Replacements in a minibinder against a Paenibacillus MarR regulator

The target was a DNA-binding MarR family transcriptional regulator from Paenibacillus.

Target sequence: MQANARLLELPALFKCFMKKATQEWKETMEHDLSISQFRMLYALYAEGPGKSADLAELLGVTPGAVTGLADRLMQKRYVTRTRDGQDRRVALLAITDEGREFVEGVKNRQQDALETIFDRLDDEDIEHLCRIFTLLLDRPQQASQANARAANRGGRHTLNRE

Starting binder sequence: SFRFSSSSLRLFKLLFSLSKPFFPPELREAEEEGDEEEVEEIEELLDFPEVLVEIFEDELRNQ

Predicted starting complex, target first:
Amino acid sequence: MQANARLLELPALFKCFMKKATQEWKETMEHDLSISQFRMLYALYAEGPGKSADLAELLGVTPGAVTGLADRLMQKRYVTRTRDGQDRRVALLAITDEGREFVEGVKNRQQDALETIFDRLDDEDIEHLCRIFTLLLDRPQQASQANARAANRGGRHTLNRE
Amino acid sequence: SFRFSSSSLRLFKLLFSLSKPFFPPELREAEEEGDEEEVEEIEELLDFPEVLVEIFEDELRNQ
Repeated sequence: MQANARLLELPALFKCFMKKATQEWKETMEHDLSISQFRMLYALYAEGPGKSADLAELLGVTPGAVTGLADRLMQKRYVTRTRDGQDRRVALLAITDEGREFVEGVKNRQQDALETIFDRLDDEDIEHLCRIFTLLLDRPQQASQANARAANRGGRHTLNRE
Repeated sequence: SFRFSSSSLRLFKLLFSLSKPFFPPELREAEEEGDEEEVEEIEELLDFPEVLVEIFEDELRNQ
């Protein structure tokens, strides 16, 4: 029981870590773009030109939200409109050279931030934490086990565990 | 480098998964107190990790 006294600290530690990581991420964007604006810009950087409908689906937002994000990114000169090479009636959104330069700057700072967060851990520490946290996130089939105790008189849990 | 991209990303994803259930109650409390700065902070905590994961997964593909 004394060994578990520190378990009460884990929720606060997880929360504090995520707050720190989020603050470092936020600073890599230098307050230029919102999260949604950057997500769209990065999608165009990574995937290439895309239709508004495809971007809406990818980002989990409405087509109207994509239009608003695109207008703001075009105002900043990070995005432009172009035509599909196969069907020139189709308008595509595409990243510009200025937008590409911005994304690469943010990407480099995000890598540095993530490395800084974990830089006091060696490879063994990271692997041990990954193993431990994976175990904590895995859920046993507890409903089957509970049913097996009730149904030990002929139950299904005997099929599942024992 | 390879060690950073793979292991650090996996650890970050696991930590986010473990921390995520704590934010909705805090968001509700911050809203009741009218703390607009904390509300924005908590909403960002729900959104930013997905963007970071996307960027780092792309780095793995480009290596």

All structures and binding changes described here were predicted by computation, and none was measured.

1. L11I+E41R+L52F ranked worse than the starting design, which remained the current lead. Binder L11 had sat among target F118, I126, L129, C130 and F133, binder L52 had lain against target Q110, and binder E41 had lacked a steady partner. The mutant could not be placed reliably on the target. Isoleucine, which branches close to the backbone, may have fitted the hydrophobic pocket less well, but it was not tested alone.

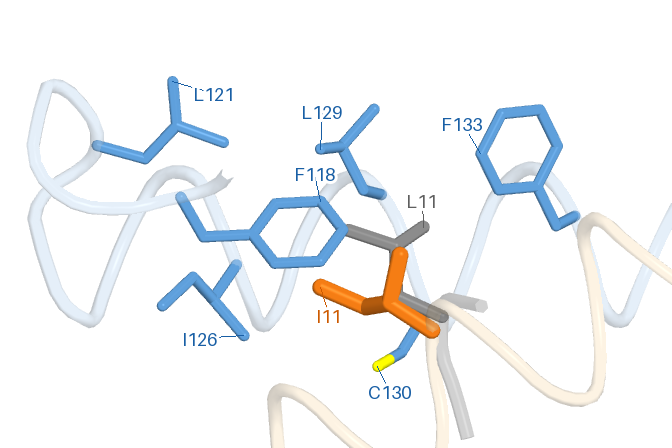
L11I among target F118, I126, L129, C130 and F133, with the old side chain in gray, the new one in orange and target residues in blue. In every panel, a dashed line is a polar contact in that particular model; the discussion ignores those that don't recur across predictions.

2. S7R was a better predicted binder and became the current lead. In the binder's first helix, serine had hydrogen-bonded to target E127. Arginine formed salt bridges with target D123 and E127 and lay against I126. A long, positive side chain appeared to suit this acidic patch, even though binder R3 gave up its own bridge to target D123.

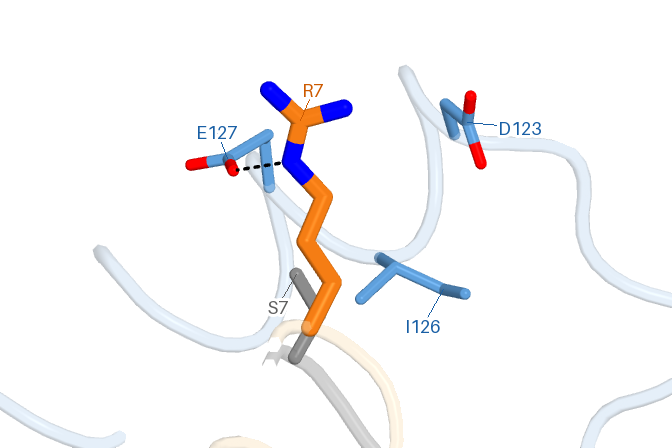
S7R beside target D123, I126 and E127.

3. For L9M+L15M, the predicted effect was negative. Binder M9 made fuller contact with target L114 than leucine had, and binder M15 retained target F14, F17, F118 and F133 as neighbors. However, binder R7 lost its salt bridge to target E127, and a backbone hydrogen bond between binder S5 and target E115 disappeared. These losses, or methionine's greater flexibility, may have outweighed the added packing.

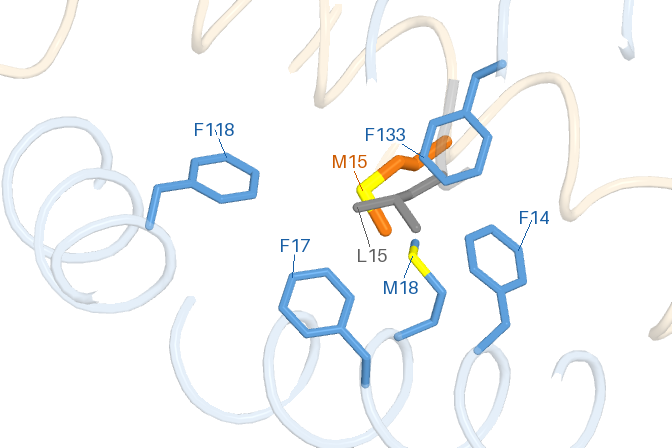
L15M among target F14, F17, F118 and F133.

4. L15R+E44R ranked far worse, and its position on the target was uncertain. In the current lead, binder L15 occupied the target's phenylalanine cluster, while E44 in the binder's second helix paired with target K26. Burying a charge among aromatic rings and setting arginine against lysine were both plausible costs.

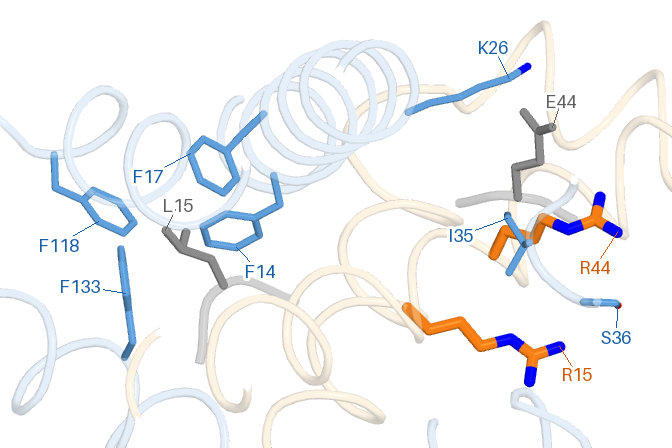
L15R+E44R laid onto the earlier design's pose, near target F14, F17, K26, I35, F118 and F133.

5. L11I+S17L+K20Y was a far poorer predicted binder. Binder S17 had touched target L137, and binder K20 had made no lasting contact. No dependable complex emerged to show the new contacts. The recurrence of L11I cast suspicion on its fit near target F118 and F133, without isolating it.

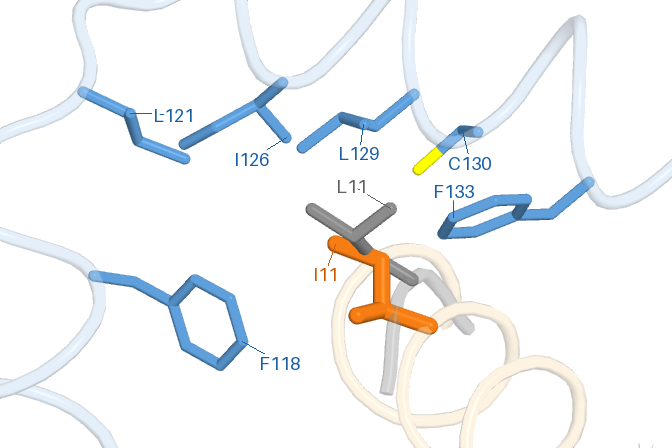
L11I with target F118, L121, I126, L129, C130 and F133.

6. F12H+F56K had a strongly negative predicted effect. Binder F12 had nestled against target F17, M18, W25, L114 and F118, and binder F56 against target Q110, Q111 and L114. The mutant's placement was unresolved, but exchanging these rings for polar or charged groups probably sacrificed hydrophobic packing on both binder helices.

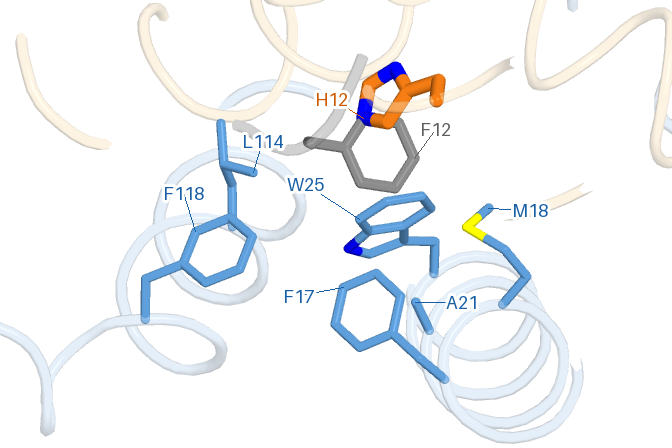
F12H laid onto the earlier design's pose, near target F17, M18, W25, L114 and F118.

7. L15Y+S19Q ranked far worse and gave no trustworthy complex. Binder L15 had faced the target's phenylalanines, with binder S19 a turn away against target F14 and M18. Both replacements added bulk and could have crowded this region, and the tyrosine hydroxyl may have lacked a hydrogen-bond partner.

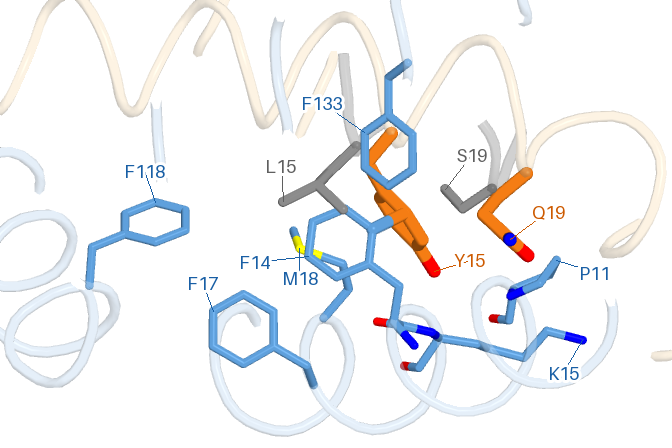
L15Y+S19Q near target F14, F17, M18, F118 and F133.

8. S8E was a poorer predicted binder. Serine had fitted against target L114 and F118, whereas glutamate contacted target F118 and I126, and the backbone hydrogen bond between binder S5 and target E115 was lost. This single replacement suggested that a larger, charged side chain was ill suited to the nonpolar surroundings.

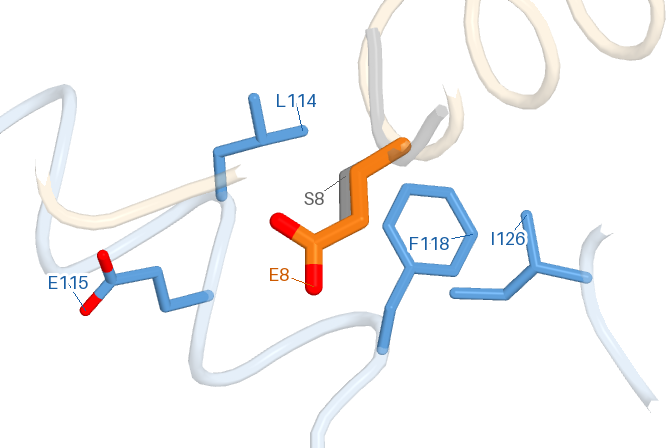
S8E beside target L114, E115, F118 and I126.

9. The predicted effect of S5W+L15A was negative. Binder W5 lay against target Q111 and L114 in place of the backbone hydrogen bond to E115. Binder A15 still reached target F17 but no longer F14, F118 or F133. Alanine probably left the aromatic pocket underfilled, although tryptophan could also have contributed.

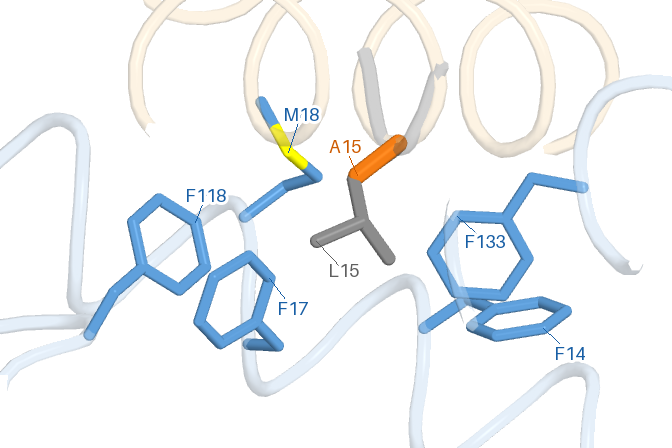
L15A among target F14, F17, F118 and F133.

10. R7I+R10E+L15V ranked far worse, with no reliable binding arrangement. Binder R7 had formed salt bridges with target D123 and E127, and binder R10 with target E127. The replacements removed these positive charges and introduced a negative one, which probably repelled the acidic patch. Valine also offered less volume to the target's phenylalanine cluster.

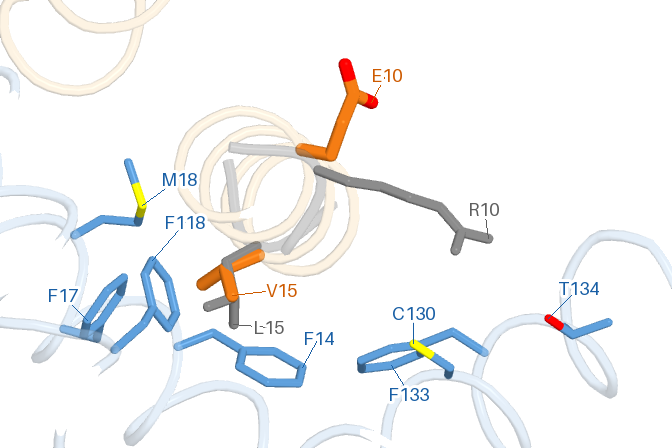
R10E+L15V near target F14, F17, F118, C130 and F133.

11. R10N+I55L was a much poorer predicted binder. Binder R10 had paired with target E127 and touched C130, while binder I55 had rested on target F38, Y42 and K107. Asparagine could not supply that salt bridge, but without a credible model of the complex, its effect could not be separated from the change of shape at binder position 55.

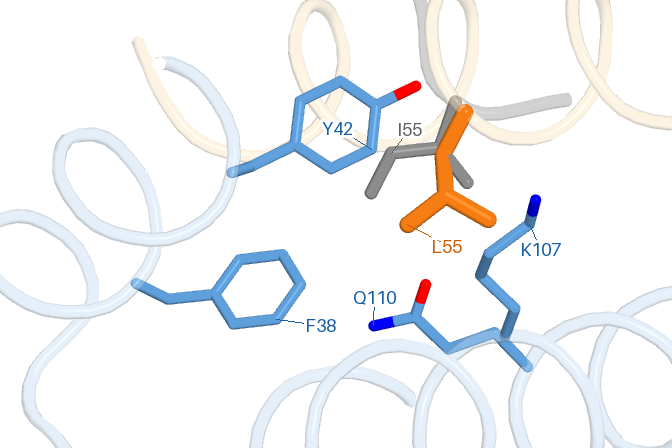
I55L beside target F38, Y42, K107 and Q110.

12. For R10M+E44Y+L52Q, the predicted effect was strongly negative, and the new contacts could not be established. The replacements removed the charges that had linked binder R10 to target E127 and binder E44 to target K26. They also put a polar amide where binder L52 had met target W25 and Q110. Any of these changes might have mattered.

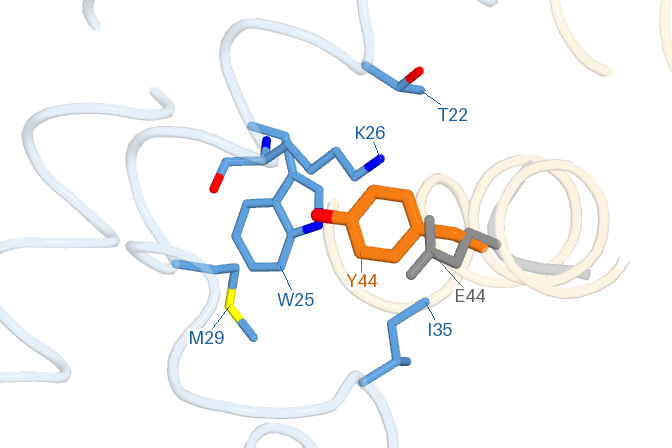
E44Y near target T22, W25, K26, M29 and I35.

13. F4R+F22L ranked better and joined S7R in the current lead. Binder F4 had lain along target Q111, L114 and E115. Arginine instead hydrogen-bonded to the backbone of target F118 and L121 and formed a salt bridge with D123, suggesting that its charged, hydrogen-donating tip suited the loop and flanking helix ends. Binder L22 kept the contacts with target P11 and K15 and added F14, so either replacement could have helped.

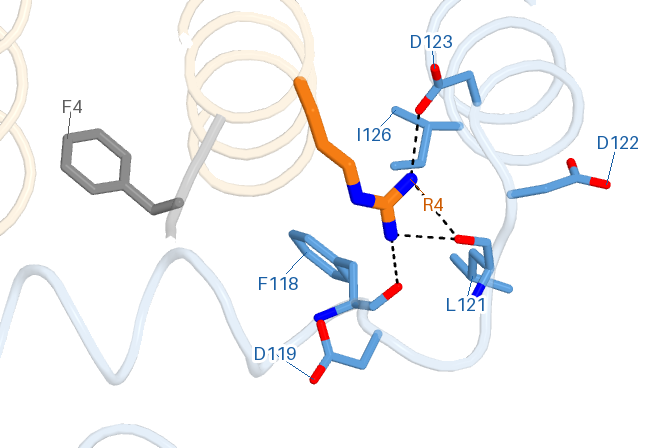
F4R near target F118, L121 and D123, with the old binder laid onto the new pose.

14. E44D+L45M+F48Y had a positive predicted effect, and all three replacements were carried forward. Binder D44 preserved the salt bridge to target K26 and also packed against it, while binder M45 met target M18, K19 and T22 as leucine had. Binder Y48 kept target T22, W25 and I35 and extended to K26 and M29. A salt bridge also appeared between binder E41 and target K19. Broader engagement of the binder's second helix was a plausible explanation.

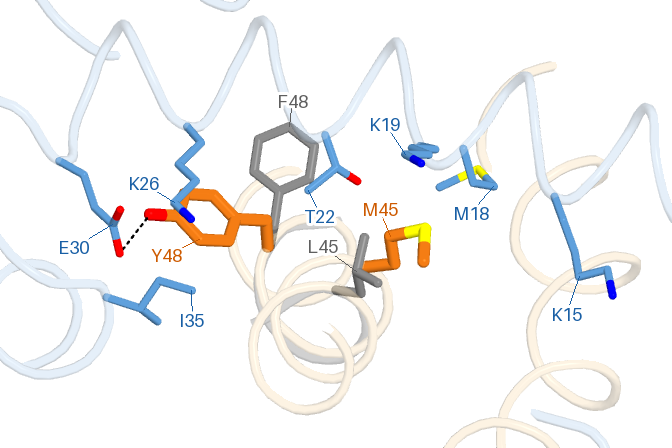
L45M+F48Y beside target M18, K19, T22, K26 and I35.

15. L18I+E40I ranked about the same as the current lead and was not kept. Binder I18 added target L136 to the existing contacts with F14, F133 and L137. Binder E40 had only grazed target K26, and isoleucine there found no steady partner. The extra hydrophobic contact brought no evident net gain.

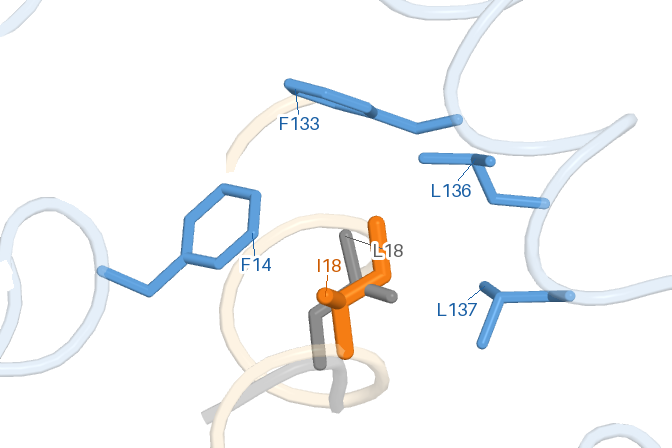
L18I among target F14, F133, L136 and L137.

16. L15I+E26M was a better predicted binder and took over as the current lead. Binder I15 contacted target F14, F17, F118 and F133, just as leucine had. Binder M26 stayed against target K15 but lacked glutamate's salt bridge. These contacts did not explain the improvement, although a subtly better fit of isoleucine in the aromatic pocket was possible.

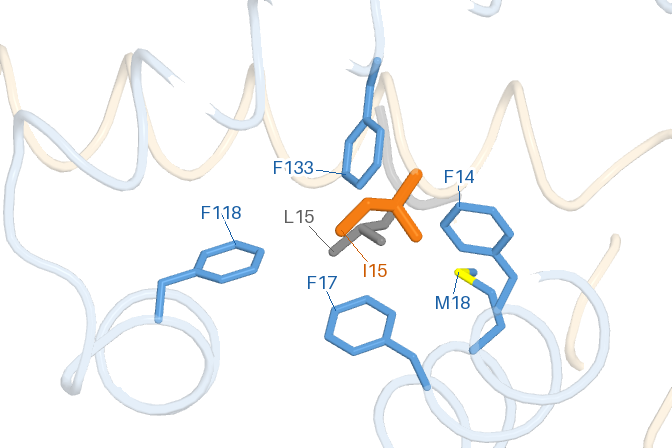
L15I among target F14, F17, F118 and F133.

17. The predicted effect of E59K was roughly neutral, so glutamate stayed. The salt bridge to target K107 was lost, and lysine touched target Q111 instead. New contacts elsewhere, including those of binder F12 and L52 with target L114, may have compensated, or the bridge may have contributed little.

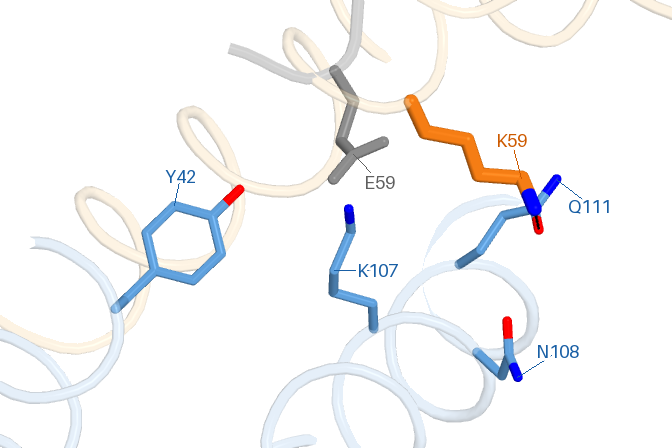
E59K near target Y42, K107, N108 and Q111.

18. E41S+V51L ranked about level with the current lead and was set aside. Binder S41 only brushed target K19, where glutamate had formed a salt bridge. Binder L51 kept target I35 and R39 and also reached F38. The loss and gain may have cancelled, or both may have been small.

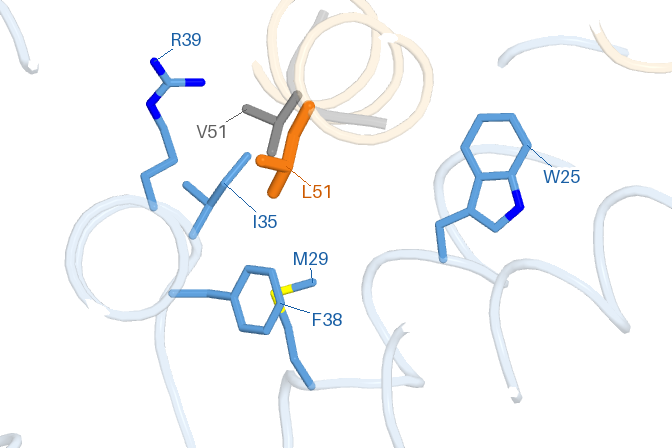
V51L beside target I35, F38 and R39.

19. R28A left predicted binding essentially unchanged and was not adopted. Neither side chain at this position in the binder's first helix made steady contact with the target, consistent with a minor role at the interface.

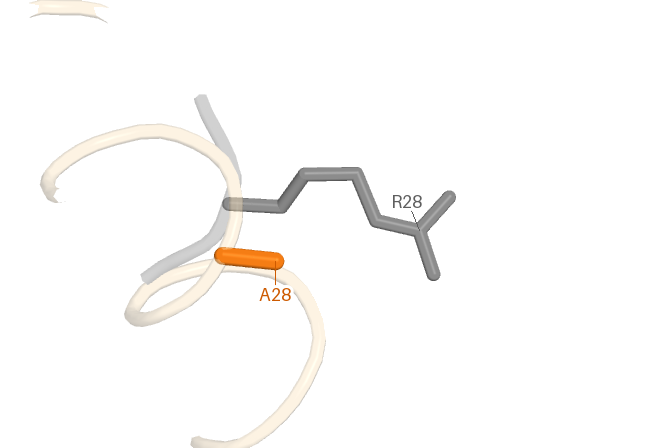
R28A, with no target residue close enough to be drawn.

The best design overall was mutant 16, which carried F4R+S7R+L15I+F22L+E26M+E44D+L45M+F48Y. It ranked far better than the starting design, and its interface was predicted with confidence.

Final binder sequence: SFRRSSRSLRLFKLIFSLSKPLFPPMLREAEEEGDEEEVEEIEDMLDYPEVLVEIFEDELRNQ

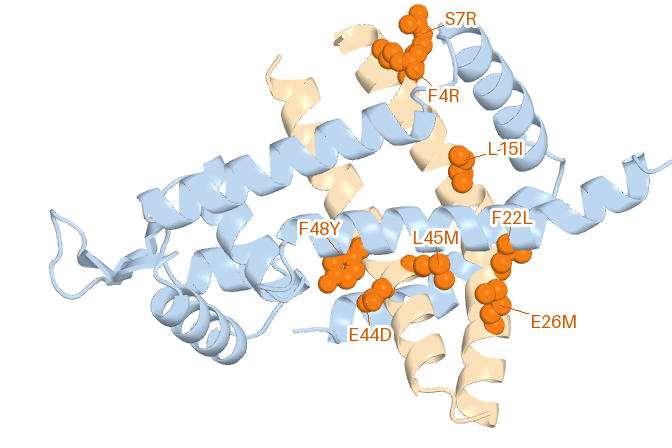
The whole final complex, with the target in pale blue, the binder in pale orange and side chains that differ from the start as orange spheres.

Taken together, the predictions favored a hydrophobic face on the binder's first helix, with L11, F12 and I15 filling the surface around target F14, F17, F118 and F133. Leucine or isoleucine suited binder position 15, whereas mutants carrying alanine, valine, methionine, tyrosine or arginine there ranked worse, always alongside other replacements. Beside this core, the predictions favored arginines at binder positions 4, 7 and 10, facing target D123 and E127, although only the benefit of R7 was isolated. Small, neutral serine was preferred to glutamate at binder position 8.

On the second helix, the favored design paired acidic binder D44 with target K26 and set binder M45 and Y48 against target M18, T22, M29 and I35. It kept hydrophobic binder L52, I55 and F56 against target W25, F38, Y42 and L114. Binder positions 18, 28, 40, 41, 51 and 59 appeared to tolerate the replacements tried. The predictions argued against putting charged or polar groups into the hydrophobic face and against removing positive charge opposite the target's acidic patch. Even L11I and I55L appeared only in poorer predicted binders, so conservative replacements at packed positions also called for caution.